Fitting a nanobody to a DUF5678 domain-containing protein

The surface at issue here was a stretch of a small DUF5678 domain-containing protein where helices, strands and loops lie side by side. The binder offered to it was a nanobody of 118 residues, altered a few positions at a time. Every effect on binding came from a model's assessment of a predicted interface, so structures and outcomes alike were computed rather than measured.

The target sequence: MVLQTKTLEERINEDFLWLSKNTPKLQESFQERWVAVVDKKVVGVGDDAKQAYNKAKETCPDKEPLLDFIPKKELLVLIL

The starting nanobody: QVQLVESGGGLVRPGGSLRLSCAASGSISGIDFIGWYRQAPGKQRELVARIFSWGETSYADSVKGRFTISRDNAKNAVYLQMNSLKPEDTAVYYCNAFNGGGTRADYWGQGTQVTVSS

In silico complex, binder last:
């Protein structure tokens, strides 16, 4: 099988790992917003999951994005 | 707090059909998406199908045209109709509900075994 063809499951798993590894960087730009990721790139951003999904479909209509919410940076150490 | 319970798994011959059910003990309104994952022995858990709060659905390429996800808000349930089953569909199937807004929550059921064998 040629390595250029990936299933949806494989792309989602790769993008999930990418997202997890890059969450601190993504928080700088997207904290408290939804992101849609395709091929290790943020291709949609929104205040809710639907907005992010729709933006990704405008850019990459043939691919299903990974959707996740980018959490706020942790402030617990500073509160006390 | 939402608890998810899967049912409907079993043994079926290739070409057969099964309908999986995922019953929720709490309201699933406001959940961003609900989906089905599956895990075969020795493999990573993989997405099969999901349905979003706005009604759209998505499917893994390996199941498109064969599987259909649906939901019944009145019964607090999500279903996976599986047709034209193949041996490679053999796995434990898990229901998952995800909410990323507000209080982030990721709920999983205990799984139901689907076995497709001659």
């Amino acid at each position: 099988m040629v390595l250029q063809t990936k299933t949806l499951e494989e792309r989602i798993n790769e993008d999930f790992l990418w997202l997890s590894k890059n969450t601190p960087k993504l928080q700088e730009s997207f904290q408290e917003r939804w992101v849609a990721v395709v091929d290790k790139k943020v291709v949609g951003v929104g205040d809710d999951a639907k907005q992010a999904y729709n933006k990704a479909k405008e850019t990459c209509p043939d691919k299903e994005p990974l959707l996740d919410f980018i959490p706020k940076k942790e402030l617990l150490v500073l509160i006390l | 707090q939402v608890q998810l319970v899967e049912s409907g798994g079993g043994l079926v011959r290739p070409g057969g059909s099964l309908r999986l059910s995922c019953a929720a003990s709490g309201s699933i309104s406001g959940i961003d998406f609900i989906g089905w994952y599956r895990q075969a022995p020795g493999k990573q858990r993989e997405l099969v199908a999901r349905i979003f709060s706005w009604g759209e659905t998505s499917y893994a390429d390996s199941v498109k045209g064969r599987f259909t996800i649906s939901r019944d808000n009145a019964k607090n349930a999500v279903y996976l109709q599986m047709n034209s089953l193949k041996p490679e569909d053999t796995a434990v199937y898990y229901c998952n509900a995800f909410n990323g807004g507000g209080t982030r929550a990721d709920y999983w059921g205990q799984g139901t075994q689907v076995t497709v064998s001659s």

Residues are numbered sequentially along each chain, not by an antibody scheme. A script chose the changes and applied each set to the incumbent, the best design up to that point. The first incumbent was the starting nanobody, which the model could not place on the target with confidence.

Under p.Asp32Glu + p.Phe98Trp + p.Gly101Arg + p.Arg104Gly, predicted affinity moved downward. This variant lengthened an acidic side chain in CDR1, enlarged an aromatic one in CDR3 and moved an arginine three places along that loop. Neither it nor the incumbent had a dependable pose, so no contacts could explain the decline, and the changes were dropped.

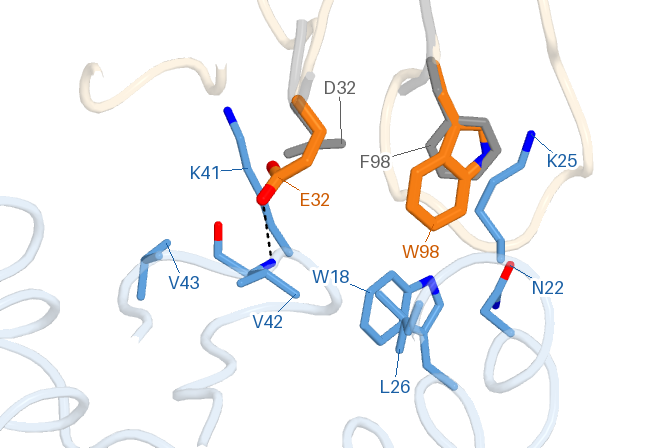
The changes p.Phe98Trp and p.Asp32Glu near target Trp18, Asn22, Lys25 and Leu26, with the old binder laid onto the new pose, old side chains in gray, new ones in orange and target residues in blue. In every panel, a dashed line is a polar contact in that particular model; a bond that most other predictions lack is treated as absent in the text.

The variant p.Phe33Glu + p.Arg50Gly + p.Phe52Leu + p.Gly101Met was predicted to underperform the incumbent. It removed aromatic rings from CDR1 and CDR2, traded a positive charge for a negative one elsewhere, and put a greasy side chain into CDR3. The binder again found no settled position, leaving the cause open.

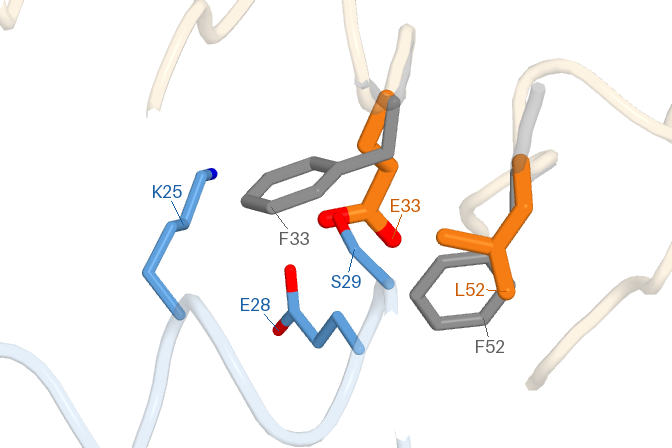
The changes p.Phe52Leu and p.Phe33Glu near target Lys25, Glu28 and Ser29, with the old binder laid onto the new pose.

When introduced into the binder, p.Phe98Asp + p.Gly101Ser impaired predicted binding. Both changes made CDR3 more polar, one of them by replacing a ring with a short acid. There was still no trustworthy interface to inspect, and the starting nanobody remained the incumbent.

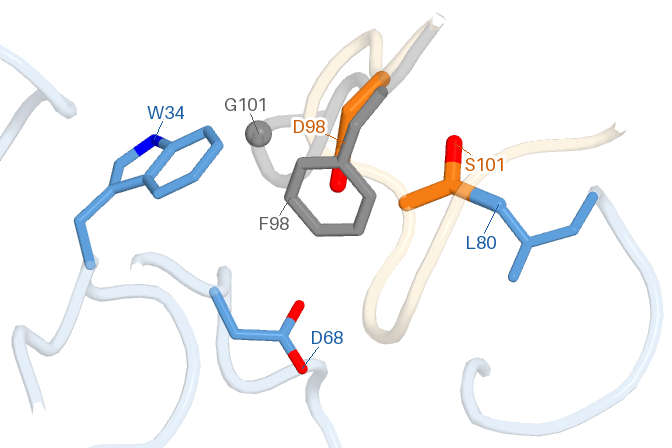
The changes p.Gly101Ser and p.Phe98Asp near target Trp34, Asp68 and Leu80, with the old binder laid onto the new pose.

With p.Trp54Gly + p.Ser58Thr, both in CDR2, predicted affinity rose, and a credible pose appeared. The binder's new Thr58 rested against target Tyr53, while Gly54 made no consistent contact. Nearby, binder Phe33 lay against target Trp34, Ala49 and Leu67. Threonine adds a methyl group to serine and keeps the hydroxyl, which may have offered a little more surface for packing, although the two changes could not be separated. Both were carried forward.

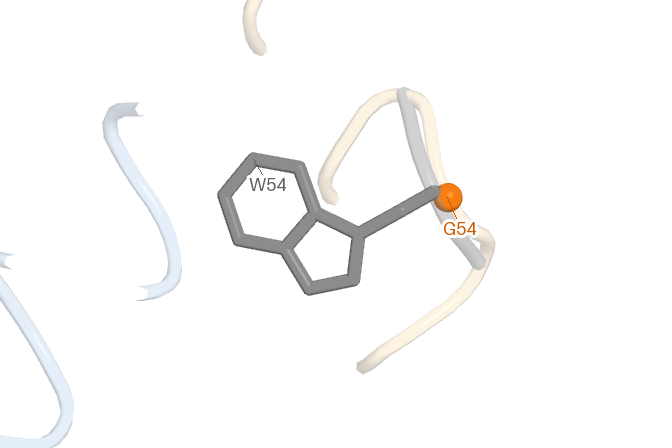
The change p.Trp54Gly, with the old binder laid onto the new pose and no target residue close enough to draw.

Set against this new incumbent, p.Phe33Leu + p.Gly54Trp was predicted to outperform it by a wide margin. The pose shifted, and the restored Trp54 of CDR2 spread over target Ala49, Lys50 and Tyr53. A broad indole ring suits such a helical patch, made of a methyl group, a lysine's hydrocarbon stem and an aromatic ring. The smaller Leu33 in CDR1 kept only target Trp34 of the three partners phenylalanine had.

The shift reached beyond the changed positions. Binder Phe52 left target Ala49 and Lys50, and binder Leu47 left target Glu64. In the framework, the backbone of Arg45 gained a hydrogen bond to target Asn13, and Glu46 settled against target Glu9 despite their like charges. Tryptophan's new packing plausibly helped, but the starting nanobody had carried it too without finding a pose, so it was not sufficient alone. This variant became the incumbent, differing from the start only by Leu33 and Thr58.

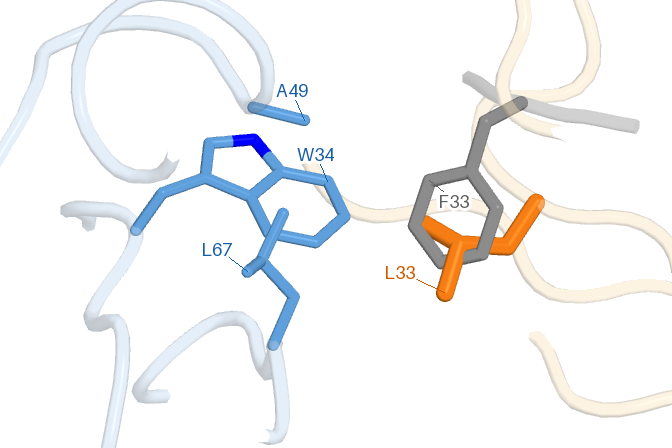
The change p.Phe33Leu beside target Trp34, Ala49 and Leu67.

Adding p.Ile34Met + p.Asn99Arg severely impaired predicted binding, and the model could no longer place the binder reliably. Neither Ile34 in CDR1 nor Asn99 in CDR3 had been in steady touch with the target, so the contacts did not explain this. An indirect effect on loop shape was possible. The pair was discarded.

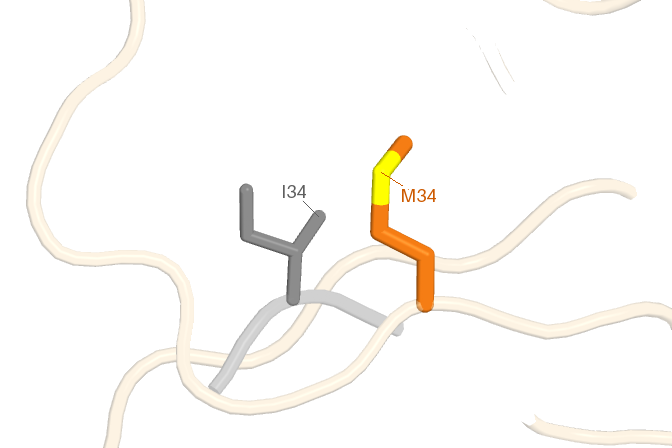
The change p.Ile34Met, with no target residue close enough to draw.

Under p.Arg50Val + p.Arg104Ile, predicted affinity fell steeply and the pose dissolved. In the incumbent, Arg50 of CDR2 formed a salt bridge with target Glu64 and a hydrogen bond to the backbone of target Pro65. Arg104 of CDR3 did much the same with target Asp68 and the backbone of Phe69, and also lay against target Phe69 and Pro71. Arginine can serve an acid and a backbone carbonyl at once, whereas valine and isoleucine side chains can serve neither. Losing these two polar anchors together was the likely cause.

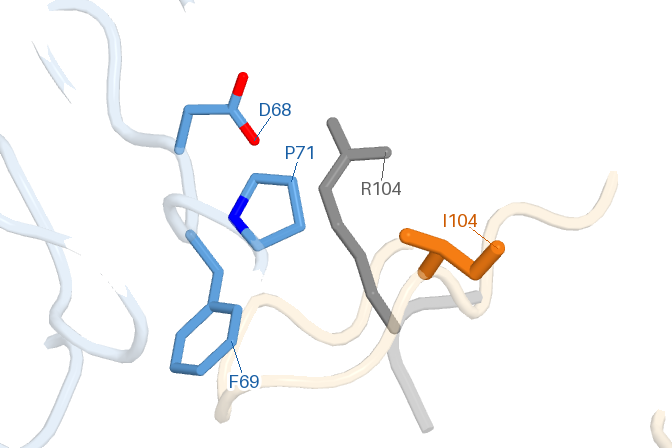
The change p.Arg104Ile beside target Asp68, Phe69 and Pro71, with the variant laid onto the earlier pose.

The variant p.Leu33Thr + p.Gly101His trailed the incumbent badly in the prediction and had no reliable pose. Binder Leu33 had leaned on target Trp34, and Gly101 in CDR3 had only grazed target Phe69. Threonine may have offered the tryptophan too little hydrophobic surface, or histidine may have crowded the loop. The incumbent stood.

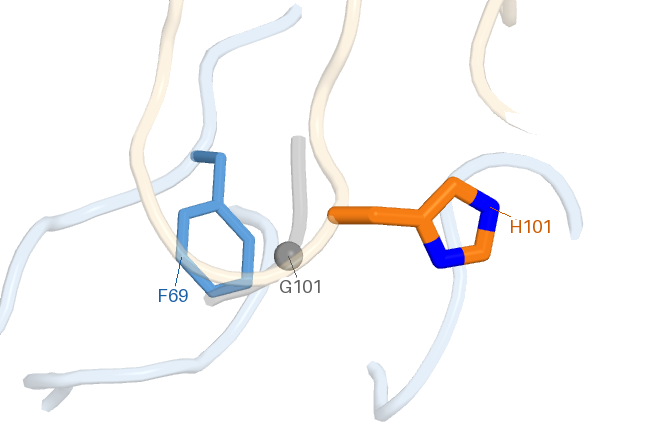
The change p.Gly101His beside target Phe69, with the variant laid onto the earlier pose.

Introducing p.Arg50Lys + p.Phe52Leu + p.Glu56Pro + p.Gly101Ser weakened predicted binding, although a pose survived. Binder Lys50 kept both the salt bridge to target Glu64 and the hydrogen bond to Pro65, suggesting that another long, positive side chain could fill that role. Binder Leu52 still met target Tyr53 but lost Leu67, which phenylalanine had reached. Binder Pro56 stayed on target Tyr53 and removed a negative charge that had sat close to target Glu64, while Ser101 brushed target Trp34 and Asp48.

Around them, CDR3 gained backbone hydrogen bonds to target Ala49 and Trp34. However, binder Asp32 and Leu33 both came off Trp34, the leucine moving to target Leu67, and the framework bond to target Asn13 disappeared. The lost packing may have outweighed the new bonds. None of the four changes was kept.

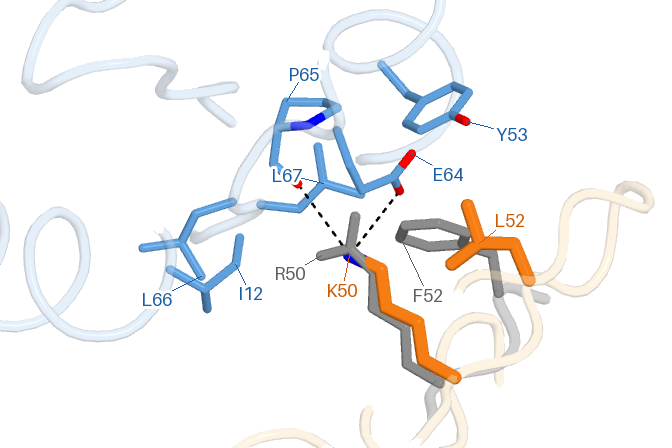
The changes p.Arg50Lys and p.Phe52Leu among target Tyr53, Glu64, Pro65 and Leu67.

With p.Asp32Val + p.Leu33Trp + p.Trp54Gln + p.Tyr59Asn, predicted affinity dropped sharply and no firm placement remained. Binder Asp32 and Leu33 had both rested on target Trp34, Trp54 had covered the helical patch, and Tyr59 had just reached target Leu8. Glutamine is a poor substitute for a wide ring, and tryptophan at 33 may have been too bulky, but two packing sites were disturbed at once and the blame could not be divided.

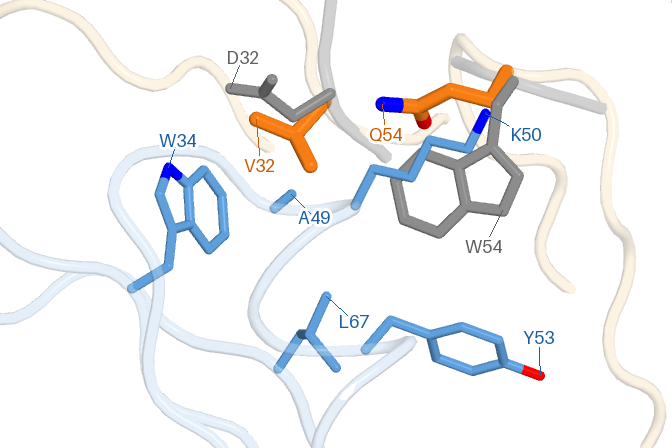
The changes p.Trp54Gln and p.Asp32Val near target Trp34, Ala49, Lys50 and Tyr53, with the variant laid onto the earlier pose.

The set p.Arg50Ile + p.Trp54Ile + p.Thr58His + p.Arg104Met was predicted to fall far short of the incumbent, again without a usable pose. It removed both arginine anchors and the tryptophan ring. It also replaced binder Thr58, which since the shift had been packing against target Glu64 and hydrogen bonding to it. That acid thus lost two polar partners, and the result fitted the idea that hydrophobic side chains cannot stand in for the arginines.

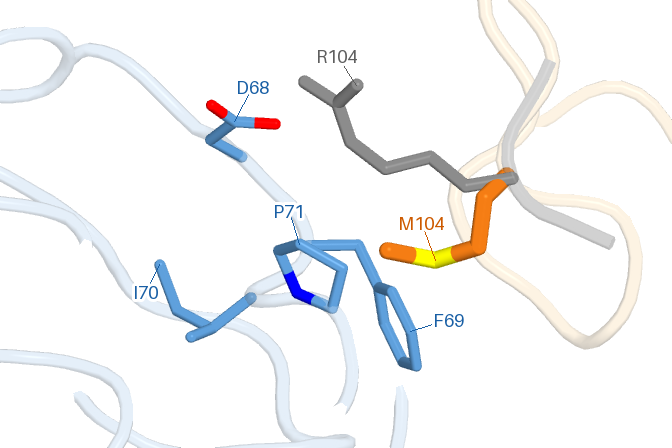
The change p.Arg104Met beside target Asp68, Phe69, Ile70 and Pro71, with the variant laid onto the earlier pose.

When introduced together, p.Leu33Phe + p.Asn99Arg + p.Gly102Pro + p.Ala105Gly improved predicted binding. The contacts accounted for little of this. The restored Phe33 only skimmed target Trp34 and Leu67, Pro102 lightly touched target Phe69, and Arg99 and Gly105 had no steady partner. Binder Asp32 gained packing on target Ala49 and Thr58 on target Leu8, while binder Glu56 loosened from target Tyr53 and Arg104 stopped packing on target Phe69.

Proline may have stiffened the glycine-rich CDR3 in a useful shape, though no variant tested it alone. Arg99 had earlier accompanied Met34 in a steep decline, so it was evidently tolerable in at least this setting. All four changes passed into the new incumbent.

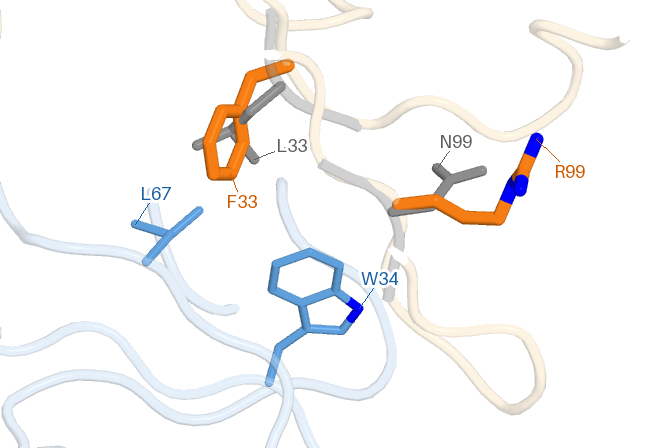
The changes p.Leu33Phe and p.Asn99Arg near target Trp34 and Leu67.

Under p.Phe98Leu + p.Gly101Ala, predicted affinity barely moved. Phe98 in CDR3 had sat against target Trp34 and Phe69; leucine kept Trp34 and met Asp68 in place of Phe69. Binder Ala101 lost glycine's faint contact with target Phe69. The hydrogen bond to target Asn13 passed from binder Arg45 to Gln44, and binder Glu56 returned to target Tyr53. A sizeable hydrophobic side chain seemed adequate at 98, but with no clear gain the incumbent was retained.

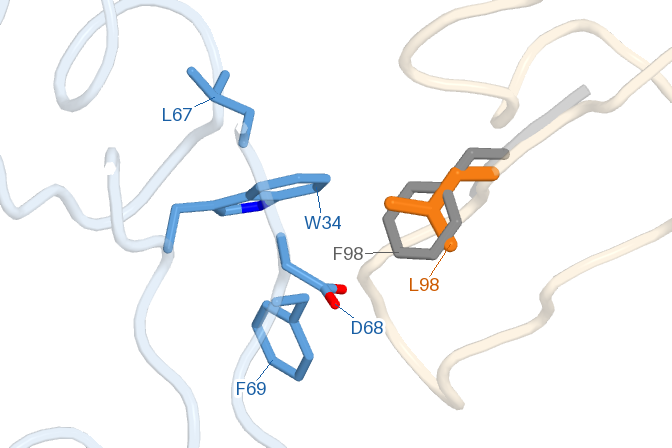
The change p.Phe98Leu among target Trp34, Leu67, Asp68 and Phe69.

The variant p.Thr58His + p.Gly100Met was predicted to underperform the incumbent heavily, and its placement became uncertain. Binder Thr58 had fitted against target Leu8 and Glu64, hydrogen bonding to the latter, while Gly100 lay just within reach of target Trp34 and Phe69. Both replacements were much larger, so crowding at either site was a reasonable suspicion.

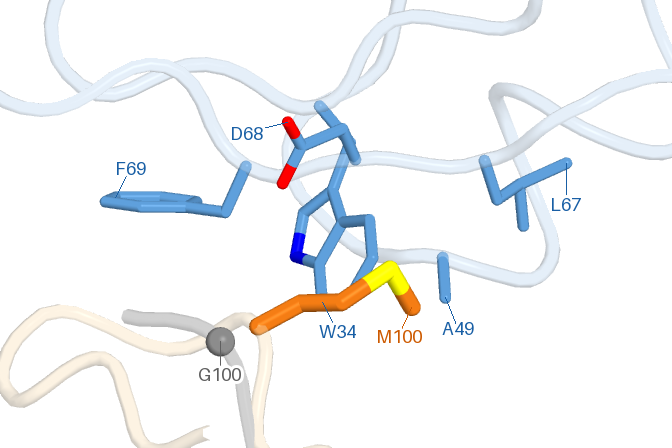
The change p.Gly100Met near target Trp34, Leu67 and Phe69, with the variant laid onto the earlier pose.

Introducing p.Ile34Thr + p.Trp54Phe + p.Glu56Gln + p.Pro102Gly greatly impaired predicted binding and left no convincing pose. Of these binder positions, only Trp54 had made substantial contact, and phenylalanine may have covered target Ala49, Lys50 and Tyr53 less well. Glu56 and Pro102 had merely grazed target Tyr53 and Phe69, and earlier incumbents had held a pose with Gly102. Ile34 had no steady partner, yet both variants that altered it lost their pose, hinting at a structural role.

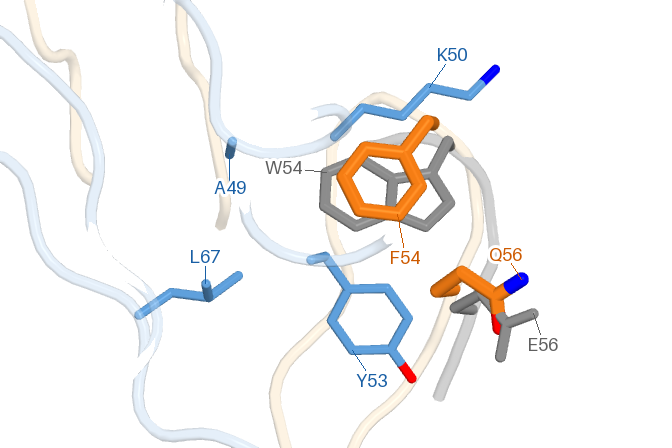
The changes p.Trp54Phe and p.Glu56Gln beside target Ala49, Lys50, Tyr53 and Leu67.

With p.Thr58Phe + p.Phe98Met + p.Gly100Ser + p.Arg104Lys, predicted affinity plunged and the pose was lost. Phenylalanine at binder position 58 brought bulk and no hydroxyl for target Glu64. Lysine at 104 kept the charge but may not have bridged target Asp68 and the Phe69 backbone as arginine had. The other two changes altered the part of CDR3 facing target Trp34 and Phe69, so no single cause could be picked out.

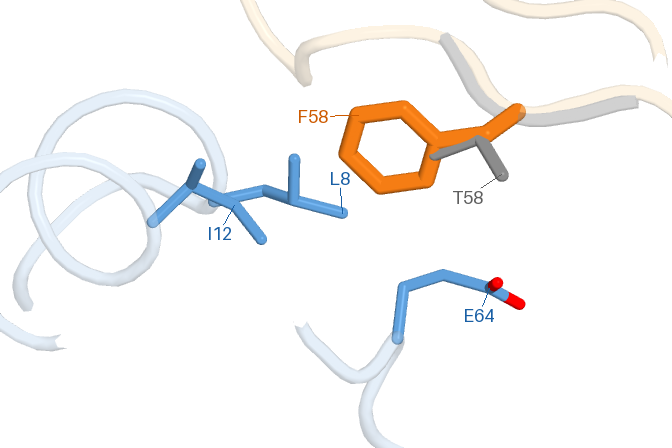
The change p.Thr58Phe beside target Leu8, Ile12 and Glu64, with the variant laid onto the earlier pose.

The best design overall was therefore the incumbent that acquired Pro102. It had a confidently modelled interface and was predicted to bind far better than the start. Because positions 33 and 54 had returned to their original residues, its net changes were just p.Ser58Thr + p.Asn99Arg + p.Gly102Pro + p.Ala105Gly.

Its sequence: QVQLVESGGGLVRPGGSLRLSCAASGSISGIDFIGWYRQAPGKQRELVARIFSWGETTYADSVKGRFTISRDNAKNAVYLQMNSLKPEDTAVYYCNAFRGGPTRGDYWGQGTQVTVSS

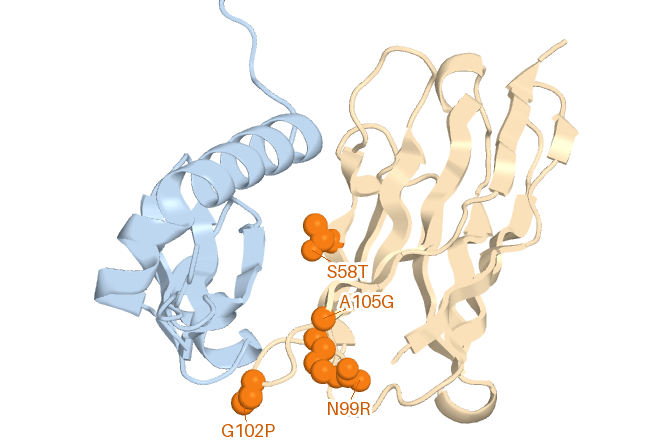
The whole final complex, with the target in pale blue, the binder in pale orange and side chains that differ from the start as orange spheres.

On this target, the predictions favored long, positive side chains at binder positions 50 and 104, facing target Glu64 and Asp68 and bonding to the neighboring backbone. Arginine served at both, and lysine reproduced the contacts at 50, though in a variant predicted to be weaker. They also favored rings on the target's helical patch, with binder Trp54 over Ala49, Lys50 and Tyr53 and binder Phe52 against Tyr53. Target Trp34 was covered by binder Asp32 and a hydrophobic residue at 98, where phenylalanine and leucine both served. Position 58 suited a small, hydroxyl-bearing threonine between target Leu8 and Glu64. The framework completed the interface, with binder Arg45 bonding to target Asn13 and Glu46, Ala60, Asp61 and Ser62 lying along target Thr7 to Glu9, although Glu46 and Asp61 sat close to the like charge of Glu9.

The predictions disfavored variants with hydrophobic replacements for the two arginines, rings at 58, larger residues at 100, substitutes for Ile34, or smaller residues at 54 once tryptophan had found its patch. Since every variant carried several changes, those warnings apply most firmly to the combinations tried.